User: A lone tryptophan sits near the C-terminus of ribosome-associated protein Y from Bdellovibrionales, in a site that also offers tyrosines and charged side chains. I have a 65-residue minibinder for this target.

Target sequence: MKLNYTFKHLDHSESLETYTEERMAEVGRFLLREGYGNVYFSKVKNEFCVEISVNTREKYFKATAYGPDVYGAVDACAEKMEKQFLKTNKQYKDHKKPELTKGARQETFSRWKKAA

Starting binder: SEEEKAEAIERFRRRYKPRLFALQRKLYTYEDAGDGEQARRWAGKVEEYKAFIRREMRKLLRRLA

How do they meet?

Model: Every structure and binding effect discussed here is inferred by computation, and none is measured. The binder's first helix forms the starting interface. Its E10, R13 and K17 lie by the target's E26, R29 and F30, while its F21 through D32 follow the surface toward target Y19 and Y71. The target's tryptophan is W112. Each step edits the best design so far, which I call the template.

User: What does R58Q do?

Model: Binder R58, on the second helix, has no lasting contact with the target. Predicted binding is stronger with glutamine, so R58Q enters the template. Q58 makes no steady contact either, but the pose shifts and binder L61 meets target K113. The contacts at position 58 do not explain the gain.

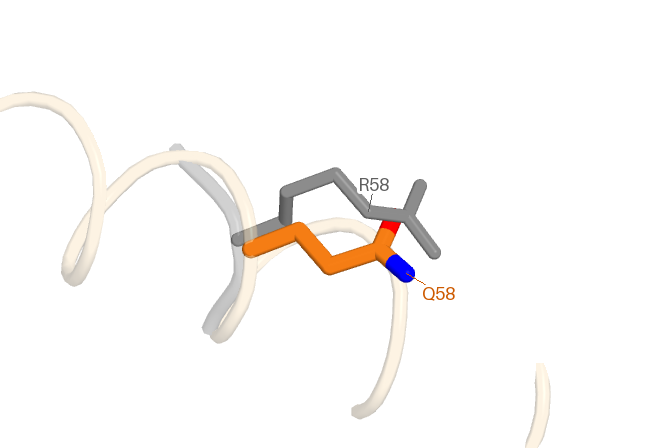
R58Q, with the old binder laid onto the new pose and no target residue near enough to draw; close-ups show the old side chain gray, the new one orange and target residues blue. Only one of the repeated predictions is pictured each time, with dashes for its possible hydrogen bonds; some don't hold up in repeat predictions, and the text doesn't count them.

User: And K17N, in the first helix?

Model: Binder K17 forms a salt bridge with target E26 and rests against both E26 and W112. Predicted binding is weaker, and the template keeps lysine. No reliable pose emerges, but a short, neutral asparagine probably lacks the reach and charge to pair with the glutamate.

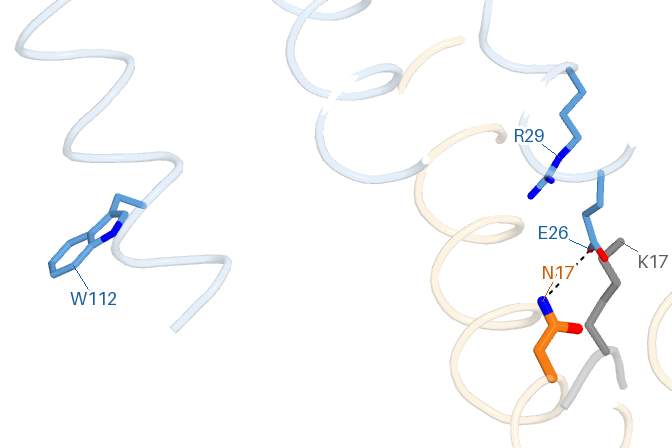
K17N beside target E26, R29 and W112.

User: What about R13E together with Y28V?

Model: Both sit in the first helix. R13 pairs with target E26 and lies against R29, T108 and W112, despite sharing R29's charge. Y28 touches target S15, Y19 and Y71. The pair greatly reduces predicted binding and is dropped. The pose is uncertain. Glutamate could repel E26 and valine could leave the tyrosines uncovered, but this step cannot separate those effects.

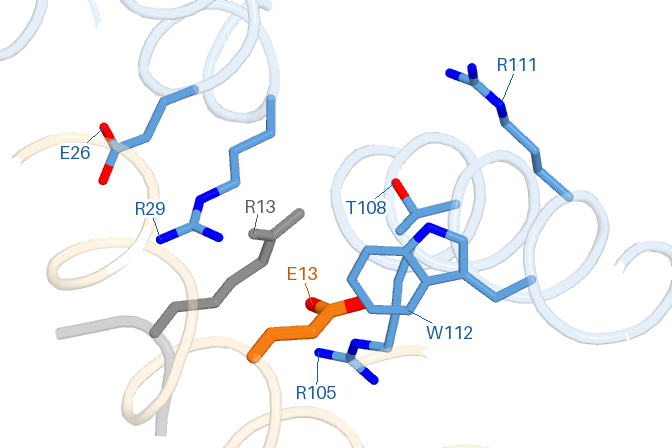
R13E among target residues including E26, R29, T108 and W112.

User: How does K50M fare?

Model: K50, in the binder's second helix, only grazes target A115 and A116. With methionine, predicted binding is much weaker, so lysine stays. The variant has no dependable pose, and such light contacts do not explain so large a loss.

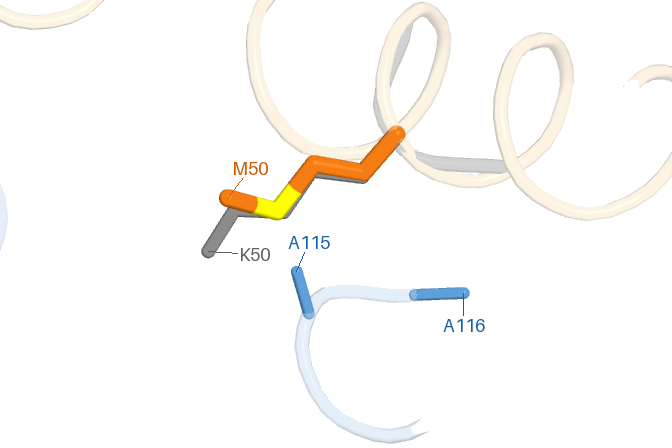
K50M laid onto the earlier pose, near target A115 and A116.

User: F21Y adds a hydroxyl. What follows?

Model: Binder F21 sits in the first helix against target Y19, R23 and E26. Predicted binding is sharply reduced, and the edit is set aside. The binder cannot be placed with confidence. One inference is that this spot has no room for a group extending beyond the tip of the phenyl ring.

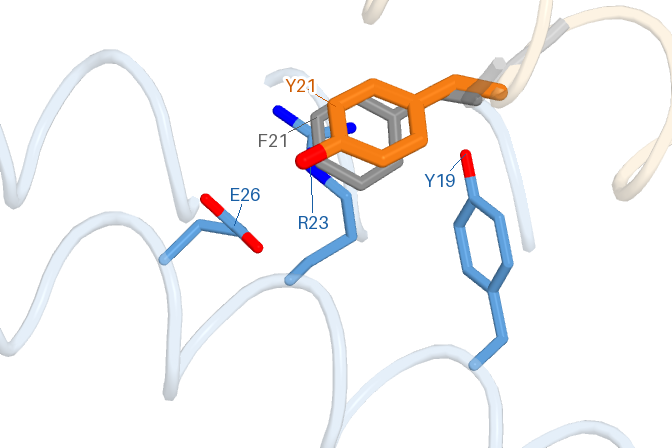
F21Y with target Y19, R23 and E26.

User: What happens with Y28R?

Model: This replaces the binder ring lying on target S15, Y19 and Y71. The result is far weaker predicted binding, so Y28 remains. There is no trustworthy pose to inspect, though a flexible, charged arginine is plausibly a poor substitute for a broad aromatic face against the target's tyrosines.

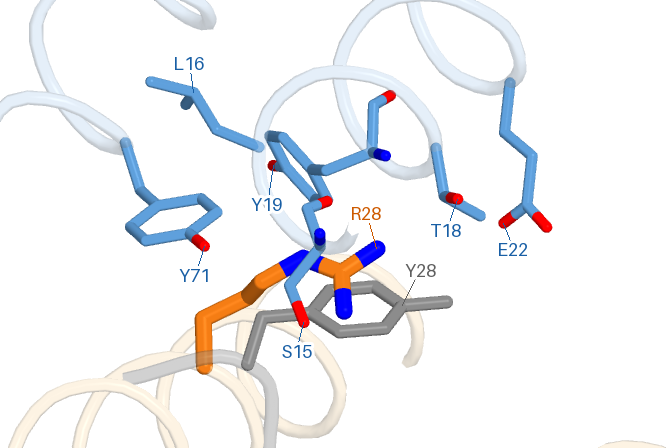
Y28R laid onto the earlier pose, with target residues including S15, Y19 and Y71.

User: And the opposite kind of swap, R14Y?

Model: R14, on the binder's first helix, makes a salt bridge with target E82. Tyrosine leaves predicted binding greatly reduced and the pose unresolved, and the template retains arginine. Losing the charge pair may contribute, as may fitting a rigid ring where a flexible chain lies.

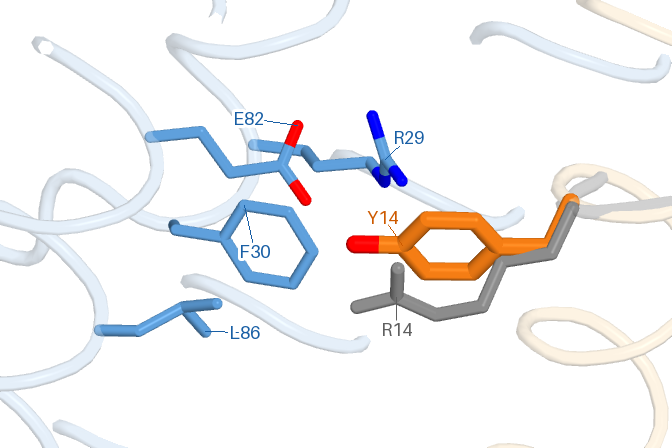
R14Y laid onto the earlier pose, near target R29, F30, E82 and L86.

User: Suppose K17R and R25Q come together.

Model: Binder K17 pairs with target E26 and touches W112. Farther along the same helix, R25 pairs with target D75 and lies across Y19 and Y71. Predicted binding is much weaker, and neither edit is kept. No clear pose results. Glutamine cannot form the D75 salt bridge, while arginine at 17 keeps the charge but changes its shape, so either edit could be responsible.

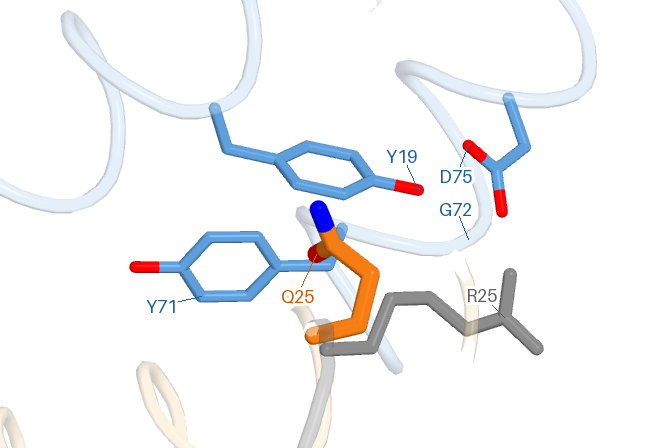
R25Q laid onto the earlier pose, with target Y19, Y71, G72 and D75.

User: What does Q24K change?

Model: Q24, in the binder's first helix, rests on target Y19 and hydrogen-bonds to E22. Predicted binding is improved, and Q24K joins R58Q in the template. K24 lies against Y19 and E22 and forms a salt bridge with the latter, while binder F21 also gains contact with E22. Lysine probably suits the spot because its hydrocarbon stem still covers the tyrosine as its charged tip meets the acid.

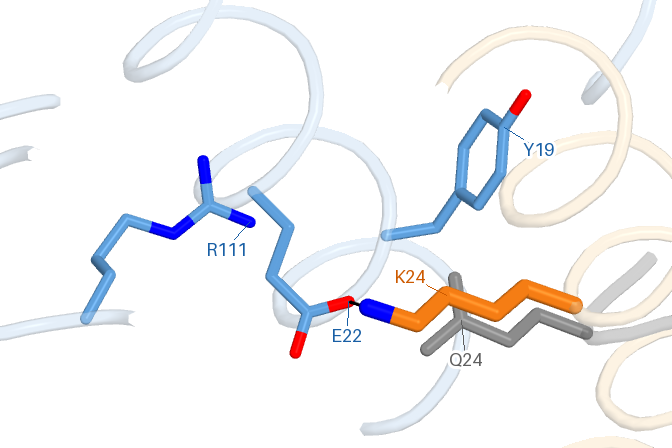
Q24K beside target Y19, E22 and R111.

User: How about R54I, on the second helix?

Model: Binder R54 leans on A116, the target's terminal residue. Predicted binding is essentially unchanged, so the template stays as it is. I54 only brushes A116, while binder K50 gains contact with that alanine and a hydrogen bond to its backbone. These small changes may offset each other.

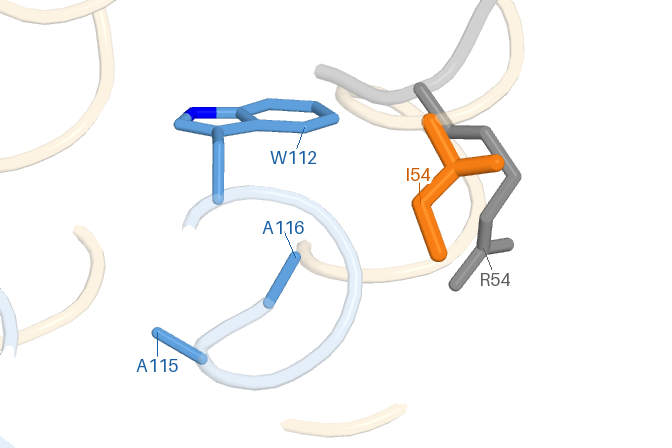
R54I near target W112, A115 and A116.

User: And M57V, a turn farther along?

Model: Binder M57 lies against target W112. Valine gives weaker predicted binding and is not carried forward. V57 has no steady contact, and the pose shifts. Binder E10 moves from target F30 to R29, binder R14 meets F30, and binder R13 loses its salt bridge with target E26. The short, branched valine probably cannot reach the tryptophan as methionine does.

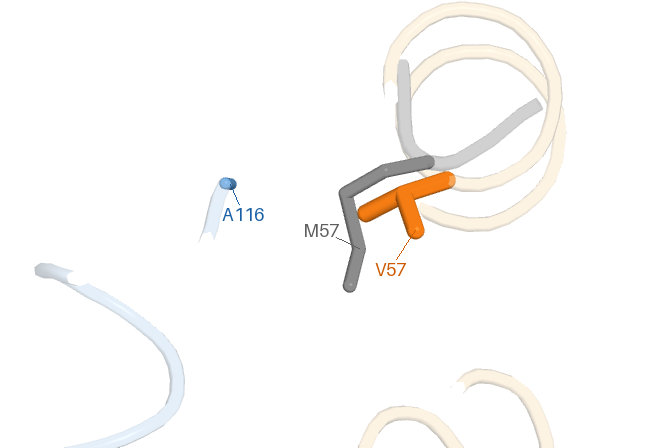
M57V with target A116, the old binder laid onto the new pose.

User: What comes of E10A?

Model: E10, early in the binder's first helix, forms a salt bridge with target R29 and touches F30. Predicted binding is far weaker, so glutamate stays. Alanine holds no lasting contact, and in the shifted pose binder K17 trades its salt bridge with target E26 for one with E82, coming close to the positive R23. This suggests that E10 helps keep the helix aligned with the target's charges.

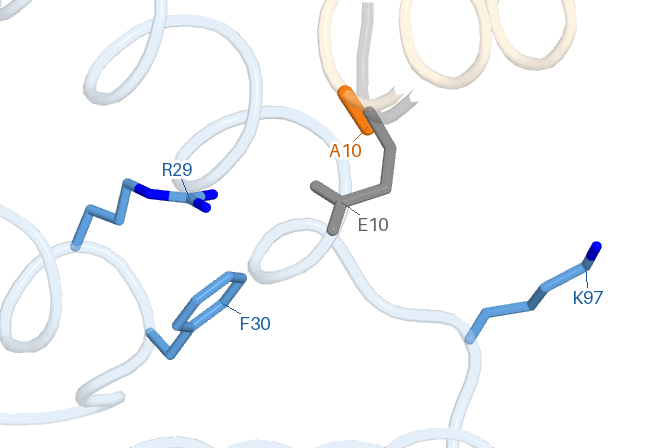
E10A with target R29, F30 and K97.

User: What if the next edit is K24Y?

Model: Binder K24 touches target Y19 and pairs with E22. This step strongly reduces predicted binding, and the template keeps K24. No convincing pose is found. Tyrosine removes the charge and adds a bulky ring, which may fit poorly where the slimmer glutamine and lysine both reach E22.

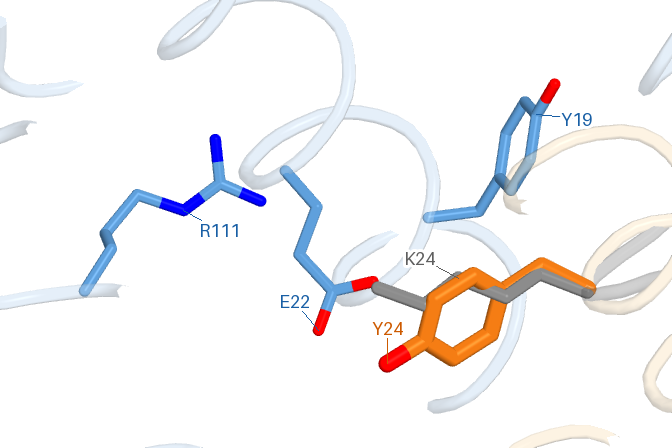
K24Y laid onto the earlier pose, beside target Y19, E22 and R111.

User: How does F21H compare with the template?

Model: Binder F21 now contacts target Y19, E22, R23 and E26. Histidine makes predicted binding stronger, and F21H is carried forward. H21 sits against R23 and E26 and hydrogen-bonds to E26, while binder I9 gains contact with target W112. A compact polar ring seems to suit these charged neighbours. Tyrosine can also hydrogen-bond, so its loss here suggests that size and the placement of the polar atom matter.

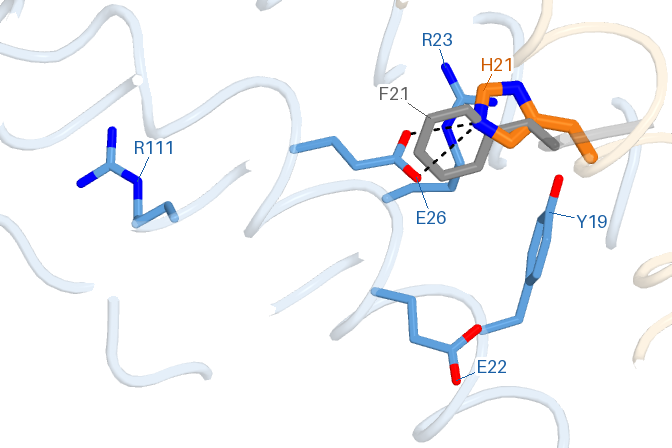
F21H among target Y19, E22, R23, E26 and R111.

User: What about R25Y?

Model: Binder R25 stretches over target Y19 and Y71 to its salt bridge with D75. Predicted binding is heavily reduced, and the edit is discarded. With the pose undetermined, the reason is only an inference: tyrosine might lie against the rings, but it cannot supply arginine's positive charge to the aspartate.

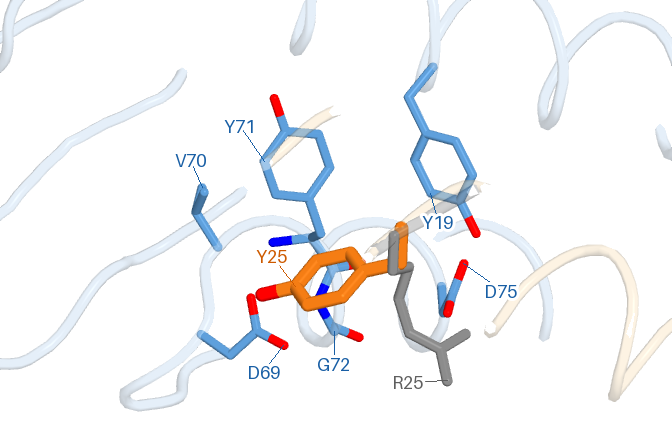
R25Y laid onto the earlier pose, with target residues including Y19, Y71 and D75.

User: And Y28H?

Model: In this template, binder Y28 covers target S15, T18, Y19 and Y71 and hydrogen-bonds to E22. Predicted binding is much weaker with histidine, so tyrosine is retained. The variant has no reliable placement. The smaller ring probably cannot span this patch and reach E22, which agrees with the need for a broad ring inferred from Y28R.

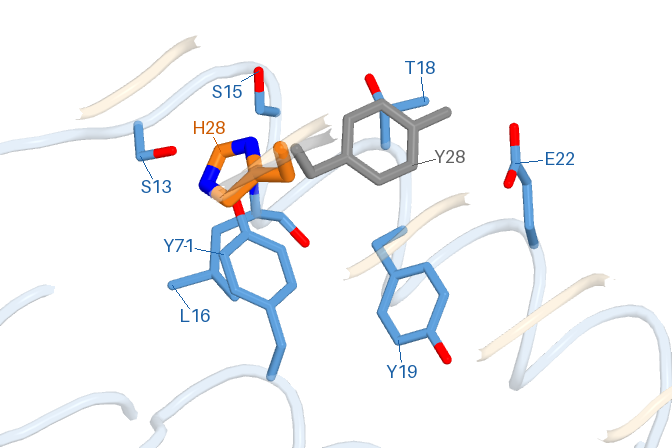
Y28H laid onto the earlier pose, with target residues including S15, T18, Y19, E22 and Y71.

User: R54D reverses a charge. What is the effect?

Model: Binder R54 still rests on target A116. Predicted binding is about the same, and the template is left alone. D54 finds no steady partner, and binder I9 loses its contact with target W112. As with isoleucine, the arginine's contact appears to matter little.

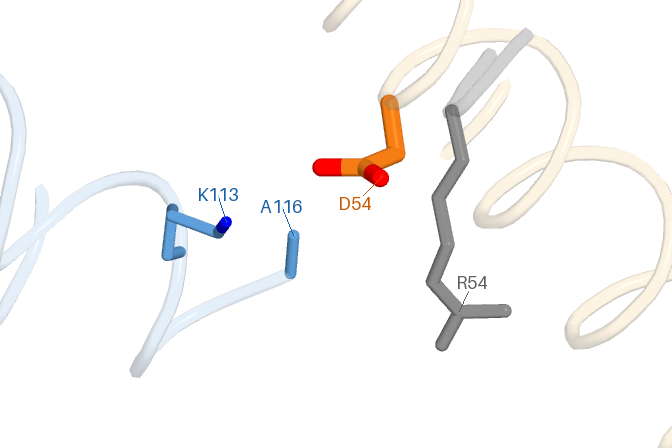
R54D near target K113 and A116.

User: What does K24N do?

Model: Binder K24 lies on target Y19 and makes its salt bridge with E22. Asparagine greatly reduces predicted binding, so lysine stays. No pose is well supported. Asparagine is neutral and shorter than either glutamine or lysine, so it likely gives up reach as well as charge.

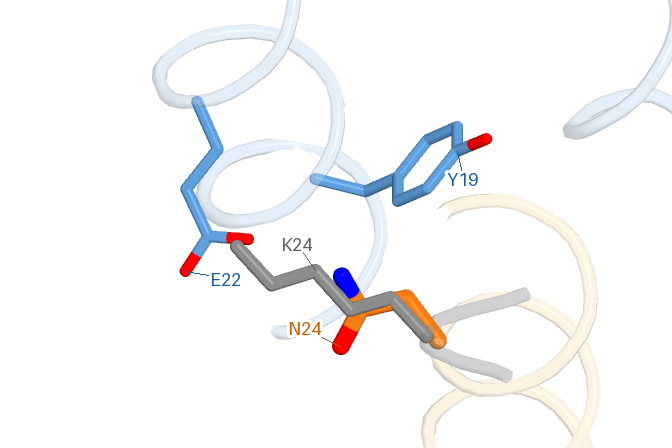
K24N beside target Y19 and E22.

User: And I53M combined with R54D?

Model: On the binder's second helix, I53 has no steady target contact and R54 touches target A116. Predicted binding is improved, and both edits enter the template. M53 lies against target W112, while D54 touches F109 and K113, hydrogen-bonds to W112 and forms a salt bridge with K113. Elsewhere, binder I9 leaves target F109 and W112 for E107, binder R13 pairs with E107, and binder Q58 meets F109.

R54D alone makes little difference, so I53M appears necessary for the gain, but whether it would suffice is unknown. Methionine may settle the tryptophan's helix where aspartate can engage it.

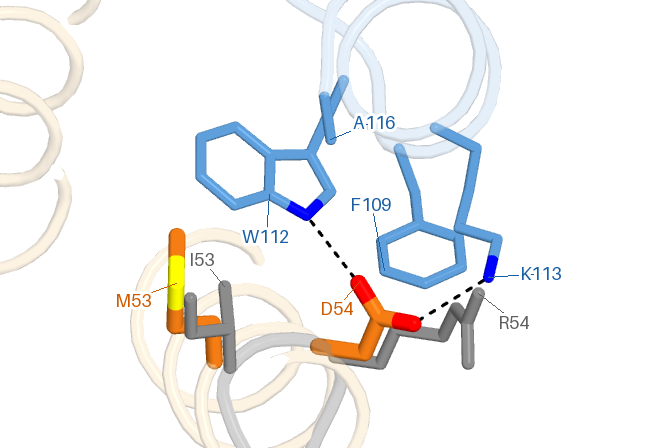
I53M and R54D with target F109, W112, K113 and A116.

User: Which design is best overall?

Model: It is this template, carrying F21H, Q24K, I53M, R54D and R58Q. Its predicted binding is far stronger than that of the starting binder, and its interface is modelled with confidence.

Final binder: SEEEKAEAIERFRRRYKPRLHALKRKLYTYEDAGDGEQARRWAGKVEEYKAFMDREMQKLLRRLA

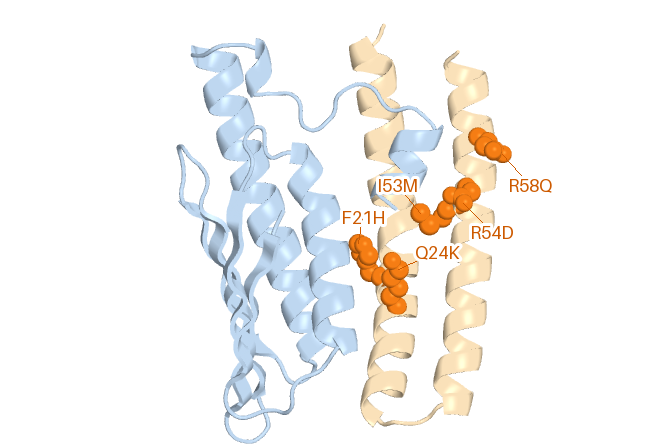
The whole final complex, with the target pale blue, the binder pale orange and the side chains that differ from the start as orange spheres.

User: So what does this target want from a binder?

Model: The predictions favor a first helix that covers the target's Y19 and Y71 while matching the charges around them. On the binder, that means tyrosine at 28, lysine at 24 for target E22, arginine at 25 for target D75, and a compact hydrogen-bonding histidine at 21 for target R23 and E26. They also favor keeping binder K17 opposite target E26 and binder E10 opposite target R29. Binder R13 reaches target E107 and W112, though no step isolates its contribution.

On the second helix, the predictions favor long, flexible methionines at 53 and 57 against target W112, with M53 accompanied by an aspartate at 54 that pairs with target K113.

They disfavor shortening the binder's side chains at 10, 17, 24 or 57, putting tyrosine at 14, 21, 24 or 25, and trading Y28 for arginine or histidine. K50M is also disfavored, for reasons the contacts leave open.